Interviewer: How does an antibody grip a surface where acidic side chains, glutamines and exposed loop backbone lie among hydrophobic patches? That is the problem posed by the MerR-type helix-turn-helix domain of HspR, a putative heat shock protein from Streptomyces coelicolor.

The target is: VYVISVAAQLSGLHPQTLRQYDRLGLVSPDRTAGRGRRYSARDIELLRQVQQLSQDEGINLAGIKRIIEL

The starting antibody Fv is: VH: QVQLVQSGAEVKKPGSSVKVSCKASGGTSTFRNANWVRQAPGQGLEWMGGISPNYGLANYAQKFQGRVTITADKSTSTAYMELSSLRSEDTAVYYCARKEKVGLRTTSGLYVWGQGTTVTVSS VL: QSVLTQPPSASGTPGQRVTISCSGSSSDFEDKLVNWYQQLPGTAPKLLIYDNDERASGVPDRFSGSKSGTSASLAISGLQSEDEADYYCAAHDTVRIISVFGGGIKLTVL

Structure prediction before any mutation:
């Protein structure tokens, strides 16, 4: 599992954006036992896909959901 | 090294429409979206909208929703912005611009800008 | 309906440090990424700072950006006459993929 700073680096997203994605329920990491956000390898894979569609392609959240059925 | 080259100046009458083109050339970076920003004489910058070139999905500022259409032709690396029902307050310089990739991250800022296209709306 | 507020003008003398502010009017400003642009008279805008605090390629290190709470700042140290320009902040919504520019600030170098 990865803390938010490493997850941001690995996914090509800003940590601010990762926190927003969690609040929106788009990609929600584990927070078990009050340890802060912990991202799995599967979370990172999904974040890279979302990063590509959102930042590289400029597709808003509604469009992303239609493309990958989030 | 990437350049955005826009179509030439236009003079239009109120009620008509204008379509400005923006062609990307040079460089090695992949262009992912195209954005349009305008600036009326003596005024600030105003974001109008942007488009995904691969999926043809556009996002528009609320102010322009219904009047602006942004399209792209990936085969020619050209984006277009069409503004309809022109009014005198649409007199402005219209810029195209795009984000760039730095490492794994695409900037949220508009890194590359075209030279601008002056559109004058007068009776 | 986000609004970005910038003071209309600022001034400084060569060698000074100046700070230009940008304030968001909504609670979601904290979720936005802020970019800074310089515009010289008669030219297209130029990206200075992206994603709150990253310098664009070729921008001198005397330009720096920061963001905290509902405001962002562009700092220019060692002010030079060529820094006389209009400066814009812009906030980018990474979910809706929309941007809003501030009203701009004219910086005069005396």
């Amino acid at each position: 599992v990865y803390v938010i700073s490493v997850a941001a680096q690995l996914s090509g997203l800003h940590p601010q954006t990762l926190r927003q994605y969690d609040r929106l329920g788009l990609v929600s990491p584990d927070r078990t036992a009050g340890r802060g956000r912990r991202y799995s390898a599967r979370d990172i894979e999904l974040l890279r896909q979302v990063q590509q569609l959102s930042q590289d392609e400029g597709i808003n959240l509604a469009g992303i959901k239609r493309i990958i059925e989030l | 090294q990437v350049q955005l080259v826009q179509s030439g100046a236009e003079v239009k009458k109120p009620g008509s429409s204008v379509k400005v083109s923006c062609k990307a050339s040079g460089g090695t970076s992949t262009f992912r979206n195209a954005n349009w920003v305008r600036q009326a004489p003596g005024q600030g910058l105003e974001w109008m909208g942007g488009i995904s070139p691969n999926y043809g999905l556009a996002n528009y500022a609320q102010k322009f929703q219904g009047r602006v259409t942004i399209t792209a032709d990936k085969s020619t690396s050209t984006a277009y912005m069409e503004l309809s029902s022109l009014r005198s307050e649409d007199t402005a310089v219209y810029y195209c611009a795009r984000k760039e990739k730095v490492g794994l991250r695409t900037t949220s800022g508009l890194y590359v800008w075209g030279q601008g296209t002056t559109v004058t709306v007068s009776s | 309906q986000s609004v970005l507020t910038q003071p209309p003008s600022a001034s400084g003398t060569p060698g000074q440090r100046v700070t230009i502010s940008c304030s968001g009017s909504s609670s979601d400003f904290e979720d936005k990424l802020v970019n800074w642009y310089q515009q010289l008279p008669g030219t297209a805008p130029k990206l200075l700072i992206y994603d709150n605090d990253e310098r664009a390629s070729g921008v001198p290190d005397r330009f720096s950006g920061s963001k905290s709470g509902t405001s962002a700042s562009l700092a220019i140290s060692g002010l030079q006459s060529e820094d006389e320009a209009d400066y814009y902040c812009a906030a980018h919504d990474t979910v809706r993929i929309i941007s809003v520019f501030g009203g701009g600030i004219k910086l005069t170098v005396l």

Designer: The structures and binding effects discussed here may be plausible, but all are computed rather than measured. Numbering is sequential along each chain. Initially, heavy-chain CDR-H2 lies against target E57 to N60, CDR-H3 reaches target G12, Q55 and D56, and the light chain covers the helix bearing target Q16 and Q20.

Interviewer: What does heavy-chain N33→D do in CDR-H1?

Designer: Predicted affinity is about the same. The asparagine only grazes target D56 and E57, and the aspartate finds no lasting partner, so there is little to lose.

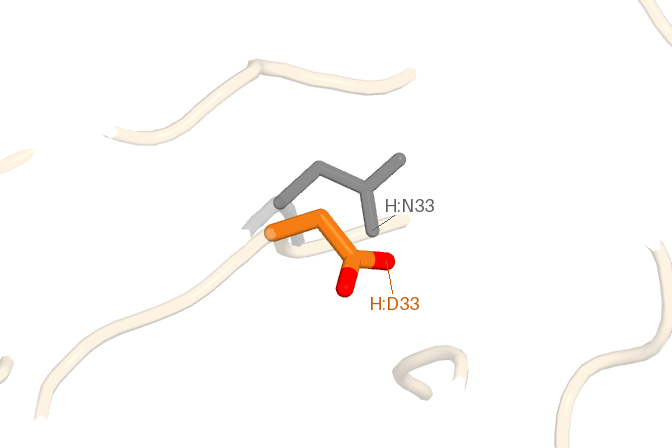
Heavy-chain N33→D is shown with the old side chain gray and the new one orange; target residues, blue in close-ups, are too distant to appear. Here and below, any dashes link polar atoms that lie close in one sampled model; the text follows the consensus of the predictions, so the two can differ.

Interviewer: And heavy-chain N54→S, in CDR-H2?

Designer: This variant is predicted to bind about as tightly as the start. Serine keeps a hydrogen bond to target E57 and adds one through its backbone, so a smaller polar residue seems adequate.

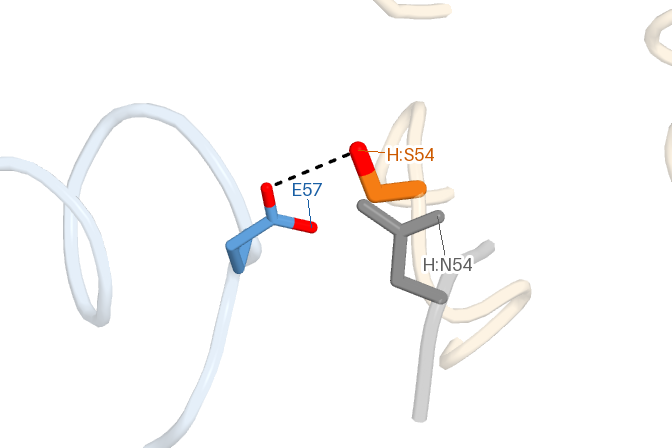
Heavy-chain N54→S is shown beside target E57.

Interviewer: What about reversing a CDR-H1 charge with heavy-chain R32→E?

Designer: Predicted affinity hardly moves. Arginine rests against target D56, whereas glutamate has no steady contact. Heavy-chain F31 and P53 pick up contacts with target D56 and E57, which may compensate.

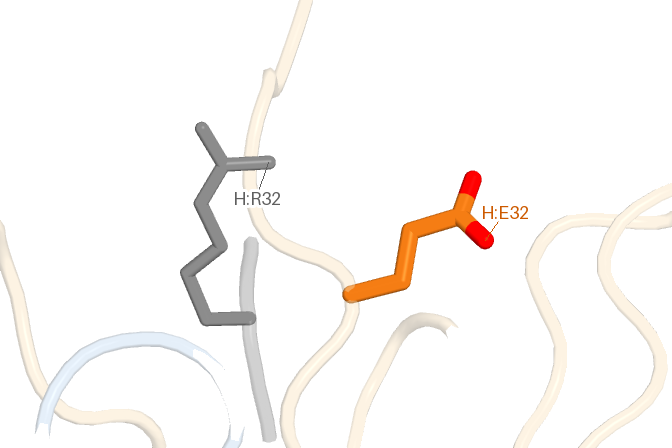
Heavy-chain R32→E is shown with no target residue near enough to draw.

Interviewer: How does heavy-chain R105→F fare in CDR-H3?

Designer: Predicted affinity is higher, and this variant becomes the current lead. Arginine touches only target G12, while phenylalanine spreads across target Q9, G12 and L13. A flat, uncharged ring plausibly suits the surface that a glycine leaves open.

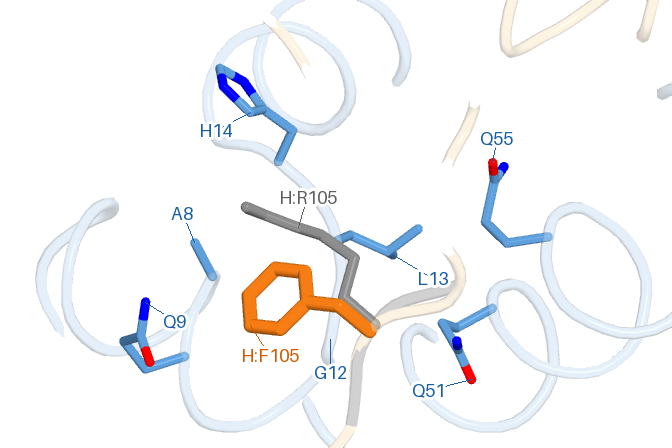
Heavy-chain R105→F is shown with target residues including Q9, G12 and L13.

Interviewer: Suppose heavy-chain K101→R comes together with light-chain I97→R?

Designer: The pair is predicted to bind far more weakly than the current lead. In CDR-H3, lysine's salt bridge to target D56 disappears. In CDR-L3, isoleucine's contacts with target G58 and N60 give way to a hydrogen bond to the backbone of target S54. Either substitution could be responsible.

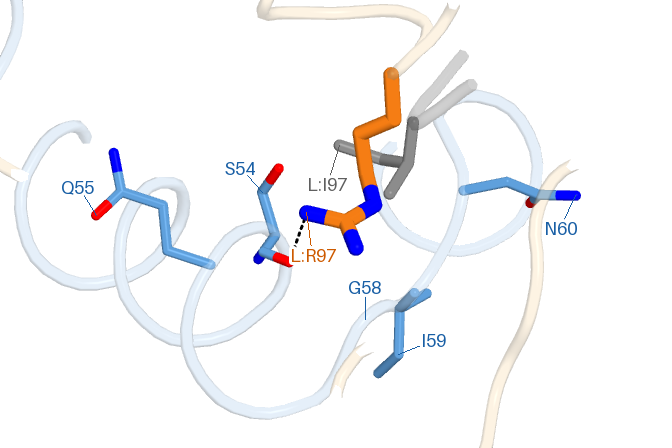
Light-chain I97→R is shown with target S54, Q55, G58, I59 and N60.

Interviewer: What about heavy-chain L104→F in CDR-H3?

Designer: There is no clear change in predicted affinity. Leucine's backbone hydrogen bond to target Q51 goes, and the ring merely skims target Q9, G12 and Q51, apparently finding nowhere to settle.

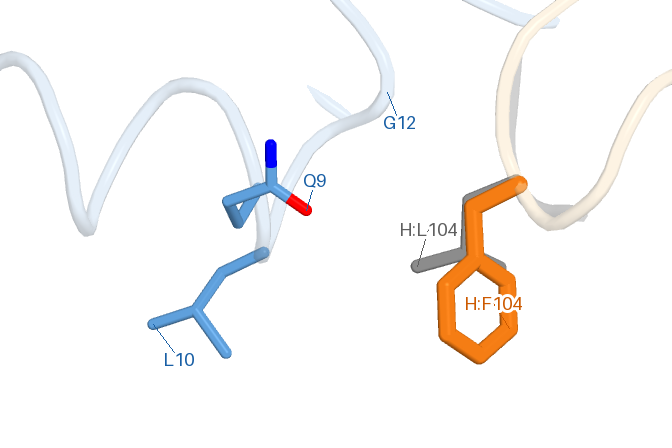
Heavy-chain L104→F is shown near target Q9, L10 and G12.

Interviewer: And heavy-chain R32→N with light-chain K32→T?

Designer: Predicted affinity is lower. The heavy-chain position loses only glancing contact with target D56 and E57, and the light-chain position keeps its backbone bond to target Q16. Those contacts explain little, though CDR-H3 also loses contacts with target Q9, Q51 and Q55.

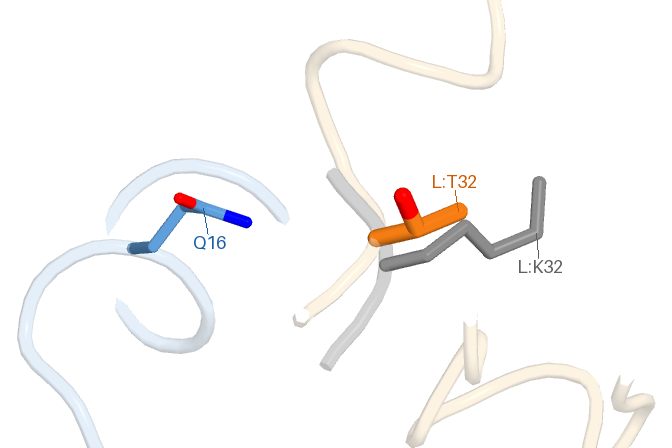
Light-chain K32→T is shown beside target Q16.

Interviewer: What does light-chain V95→I do in CDR-L3?

Designer: It leaves predicted affinity essentially unchanged. Both residues nestle among target Q20, Y21, L24 and L61 and form a backbone-to-backbone hydrogen bond with that last leucine. The extra carbon reaches nothing new.

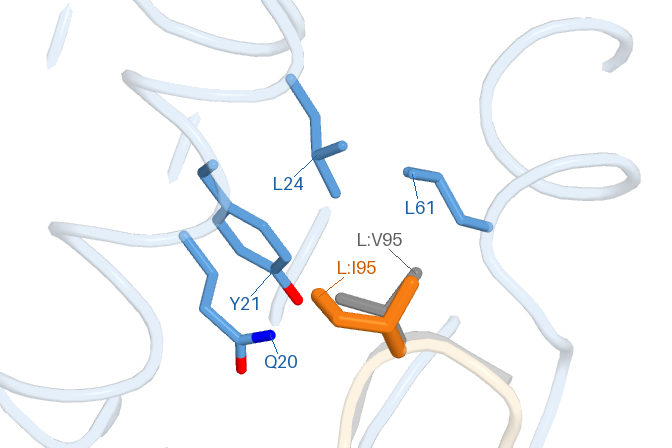
Light-chain V95→I is shown among target Q20, Y21, L24 and L61.

Interviewer: And next door, light-chain T94→V?

Designer: This variant is predicted to bind more tightly and becomes the current lead. Threonine hydrogen bonds to target T17 and, through its backbone, to target Q55; valine simply leans on T17. Swapping a hydroxyl for a methyl may reduce the cost of shedding water, which interface hydrogen bonds do not always repay.

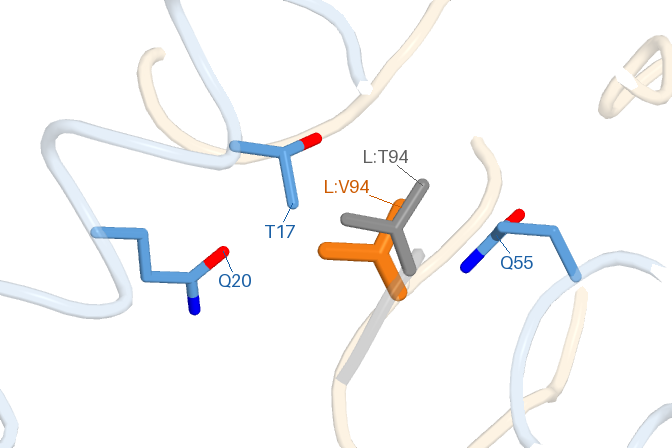
Light-chain T94→V is shown with target T17, Q20 and Q55.

Interviewer: How about light-chain L33→S in CDR-L1?

Designer: It is predicted to bind more weakly. Leucine lies against target H14, which serine scarcely reaches, so lost coverage of that ring is a likely cause. Heavy-chain N59 also loses its hydrogen bonds to target G58 and N60.

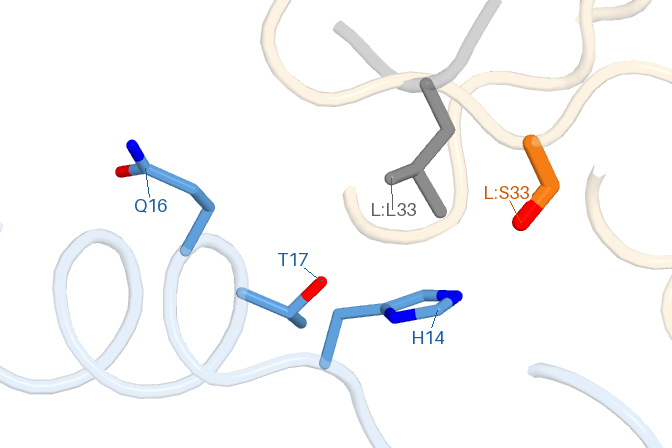
Light-chain L33→S is shown with target H14, Q16 and T17.

Interviewer: What happens with heavy-chain N54→V?

Designer: Predicted affinity is lower. Valine still touches target E57 but cannot donate a side-chain hydrogen bond, and heavy-chain S52 loses its bond to that glutamate too. Since serine is tolerated, the carboxylate appears to favor a donor here.

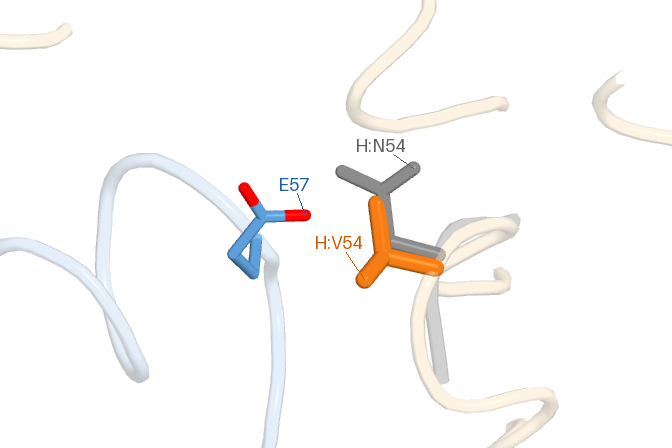
Heavy-chain N54→V is shown beside target E57.

Interviewer: And light-chain E30→T in CDR-L1?

Designer: Predicted binding stays level with the current lead. Both residues bond to target Q16 through their backbone, which probably makes the side chain less important.

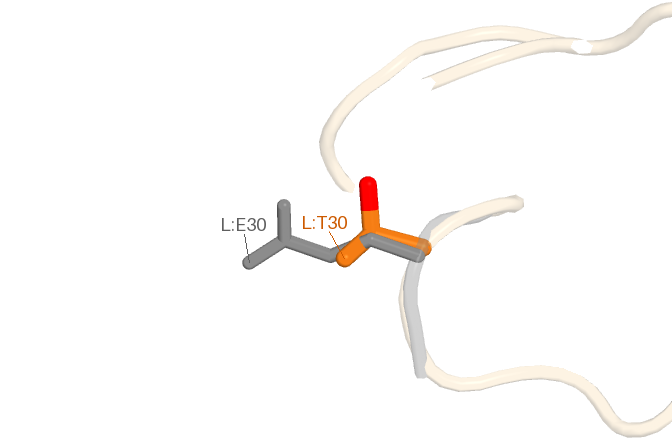
Light-chain E30→T is shown with no target residue near enough to draw.

Interviewer: What comes of pairing light-chain D51→T and V94→H?

Designer: Predicted affinity is about the same, so neither is kept. Threonine in CDR-L2 makes fuller contact with target H14, while histidine retains target T17 and adds hydrogen bonds to target Q55 and, through its backbone, Y21. Losses elsewhere, including the salt bridge from heavy-chain K101 to target D56, may offset this.

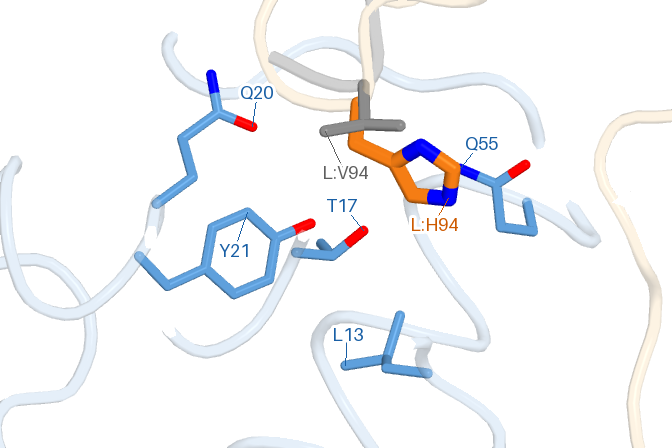
Light-chain V94→H is shown with target residues including T17, Y21 and Q55.

Interviewer: What about heavy-chain Y55→N in CDR-H2?

Designer: Predicted affinity is far lower. Tyrosine lies across target L53, E57, I59 and I67, a largely hydrophobic patch that a short amide would probably cover poorly. The variant cannot be placed reliably on the target, so its new contacts are unknown.

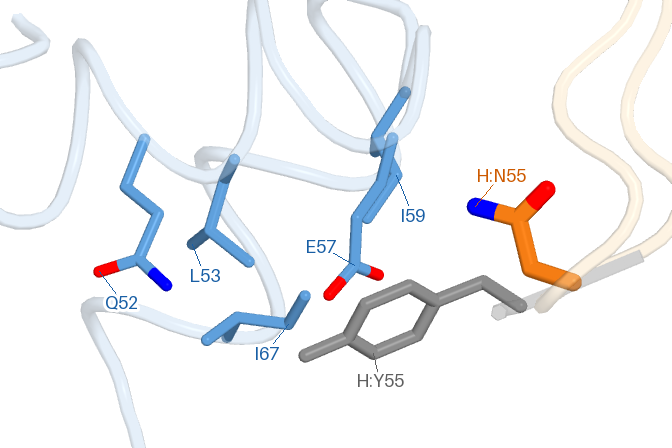
Heavy-chain Y55→N is shown with target residues including L53, E57, I59 and I67.

Interviewer: And heavy-chain R32→N on its own?

Designer: It makes little difference to predicted affinity. In the current lead, arginine forms salt bridges with target D56 and E57; asparagine instead bonds to the D56 backbone. The earlier paired loss may therefore reflect light-chain K32→T or the combination, although the lead has changed since.

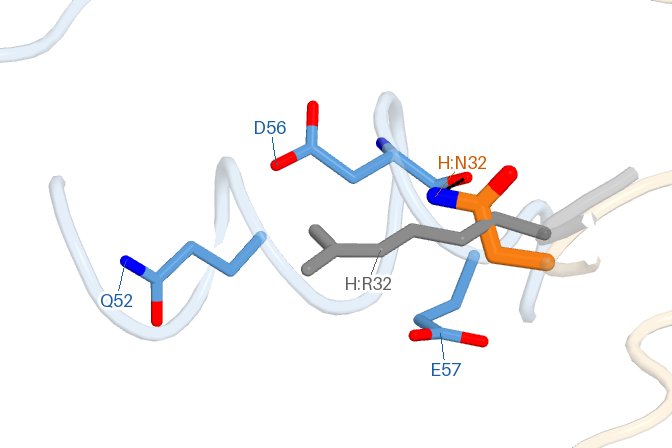
Heavy-chain R32→N is shown with target Q52, D56 and E57.

Interviewer: How does heavy-chain K101→R fare with light-chain I97→Q?

Designer: This variant is predicted to bind more tightly, and both substitutions join the current lead. Arginine preserves the salt bridge to target D56. Glutamine keeps isoleucine's contacts with target S54, G58 and N60, adds I59, and hydrogen bonds to target Q55 and the S54 backbone. The contrast with the double-arginine variant suggests that a neutral amide fits this loop better, but neither substitution is isolated.

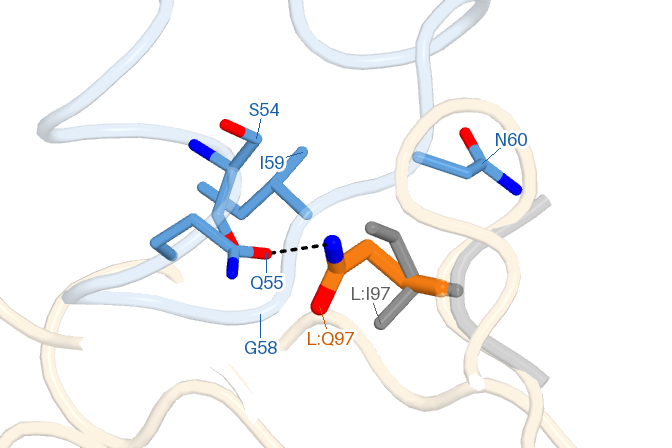
Light-chain I97→Q is shown with target S54, Q55, G58, I59 and N60.

Interviewer: What does light-chain V95→I do in this background?

Designer: Again predicted affinity holds steady. Contacts with target Q20, Y21, L24 and L61 persist, as does the backbone bond, so either branched side chain seems to serve.

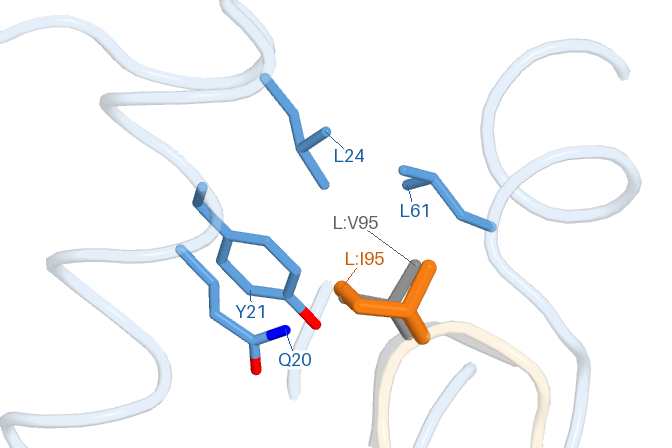
Light-chain V95→I is shown against target Q20, Y21, L24 and L61.

Interviewer: And heavy-chain N54→T?

Designer: It is predicted to bind about as tightly as the current lead. Threonine keeps the hydrogen bond to target E57. It has nearly valine's shape, which strengthens the inference that valine's problem is the missing donor.

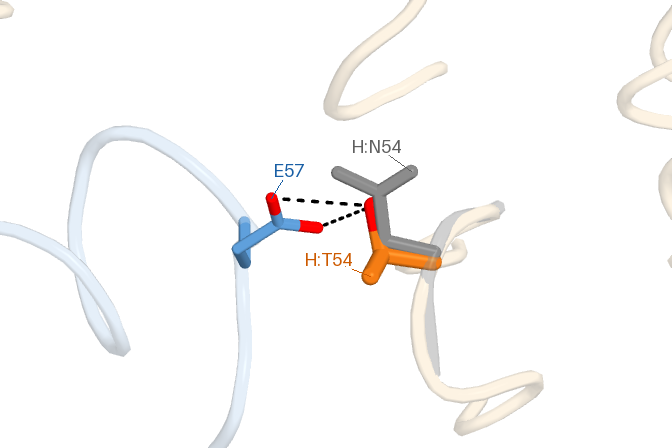
Heavy-chain N54→T is shown beside target E57.

Interviewer: What about heavy-chain N33→Y?

Designer: Predicted affinity is slightly lower. Like asparagine, the new residue bonds to the backbone of target D56, and it adds contact with target E57 and G58. However, the salt bridge from heavy-chain R32 shifts from target D56 to E57, and heavy-chain S52 loses packing against that glutamate, so the ring may disturb its neighbors.

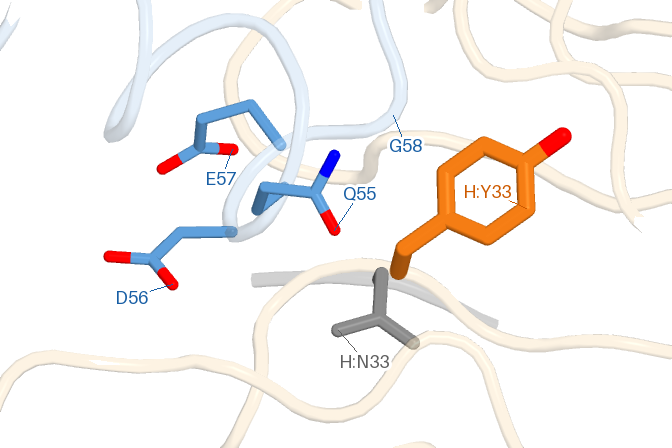
Heavy-chain N33→Y is shown with target Q55, D56, E57 and G58.

Interviewer: Which design comes out best overall?

Designer: The one carrying heavy-chain K101→R and R105→F with light-chain T94→V and I97→Q. It is predicted to bind far more tightly than the start, with a confidently modelled interface.

Its sequence is: VH: QVQLVQSGAEVKKPGSSVKVSCKASGGTSTFRNANWVRQAPGQGLEWMGGISPNYGLANYAQKFQGRVTITADKSTSTAYMELSSLRSEDTAVYYCARKERVGLFTTSGLYVWGQGTTVTVSS VL: QSVLTQPPSASGTPGQRVTISCSGSSSDFEDKLVNWYQQLPGTAPKLLIYDNDERASGVPDRFSGSKSGTSASLAISGLQSEDEADYYCAAHDVVRQISVFGGGIKLTVL

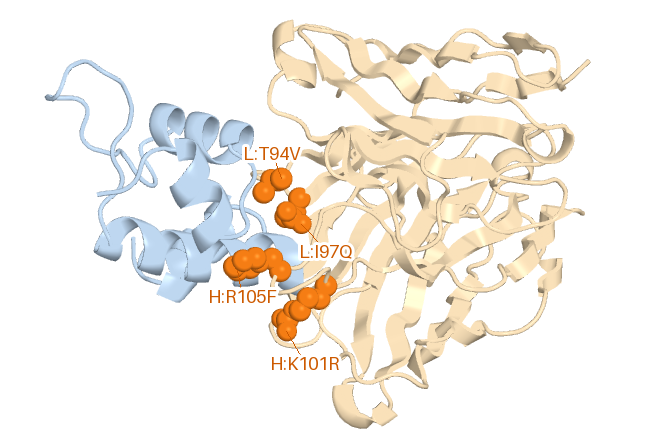
The final complex is shown with the target pale blue, the binder pale orange and the substituted side chains as orange spheres.

Interviewer: So what does this target want from a binder?

Designer: The predictions favor aromatic rings at heavy-chain 55, over target L53, I59 and I67, and at heavy-chain 105, against target G12. They favor aliphatic residues at light-chain 33, beside target H14, and light-chain 95, beside target L24 and L61. At light-chain 94, near target T17, valine is preferred to threonine, though histidine is tolerated in a paired change.

Along target S54 to N60, they favor well-placed polar groups: a small donor at heavy-chain 54 for target E57 and, taken together, glutamine at light-chain 97 with arginine at heavy-chain 101 bridging to target D56. Heavy-chain 32 and 104 and light-chain 30 appear more forgiving.

They argue against small polar replacements for heavy-chain Y55 or light-chain L33, removing the donor at heavy-chain 54, and pairing arginines at heavy-chain 101 and light-chain 97. They also disfavor heavy-chain R32→N combined with light-chain K32→T and, mildly, tyrosine at heavy-chain 33.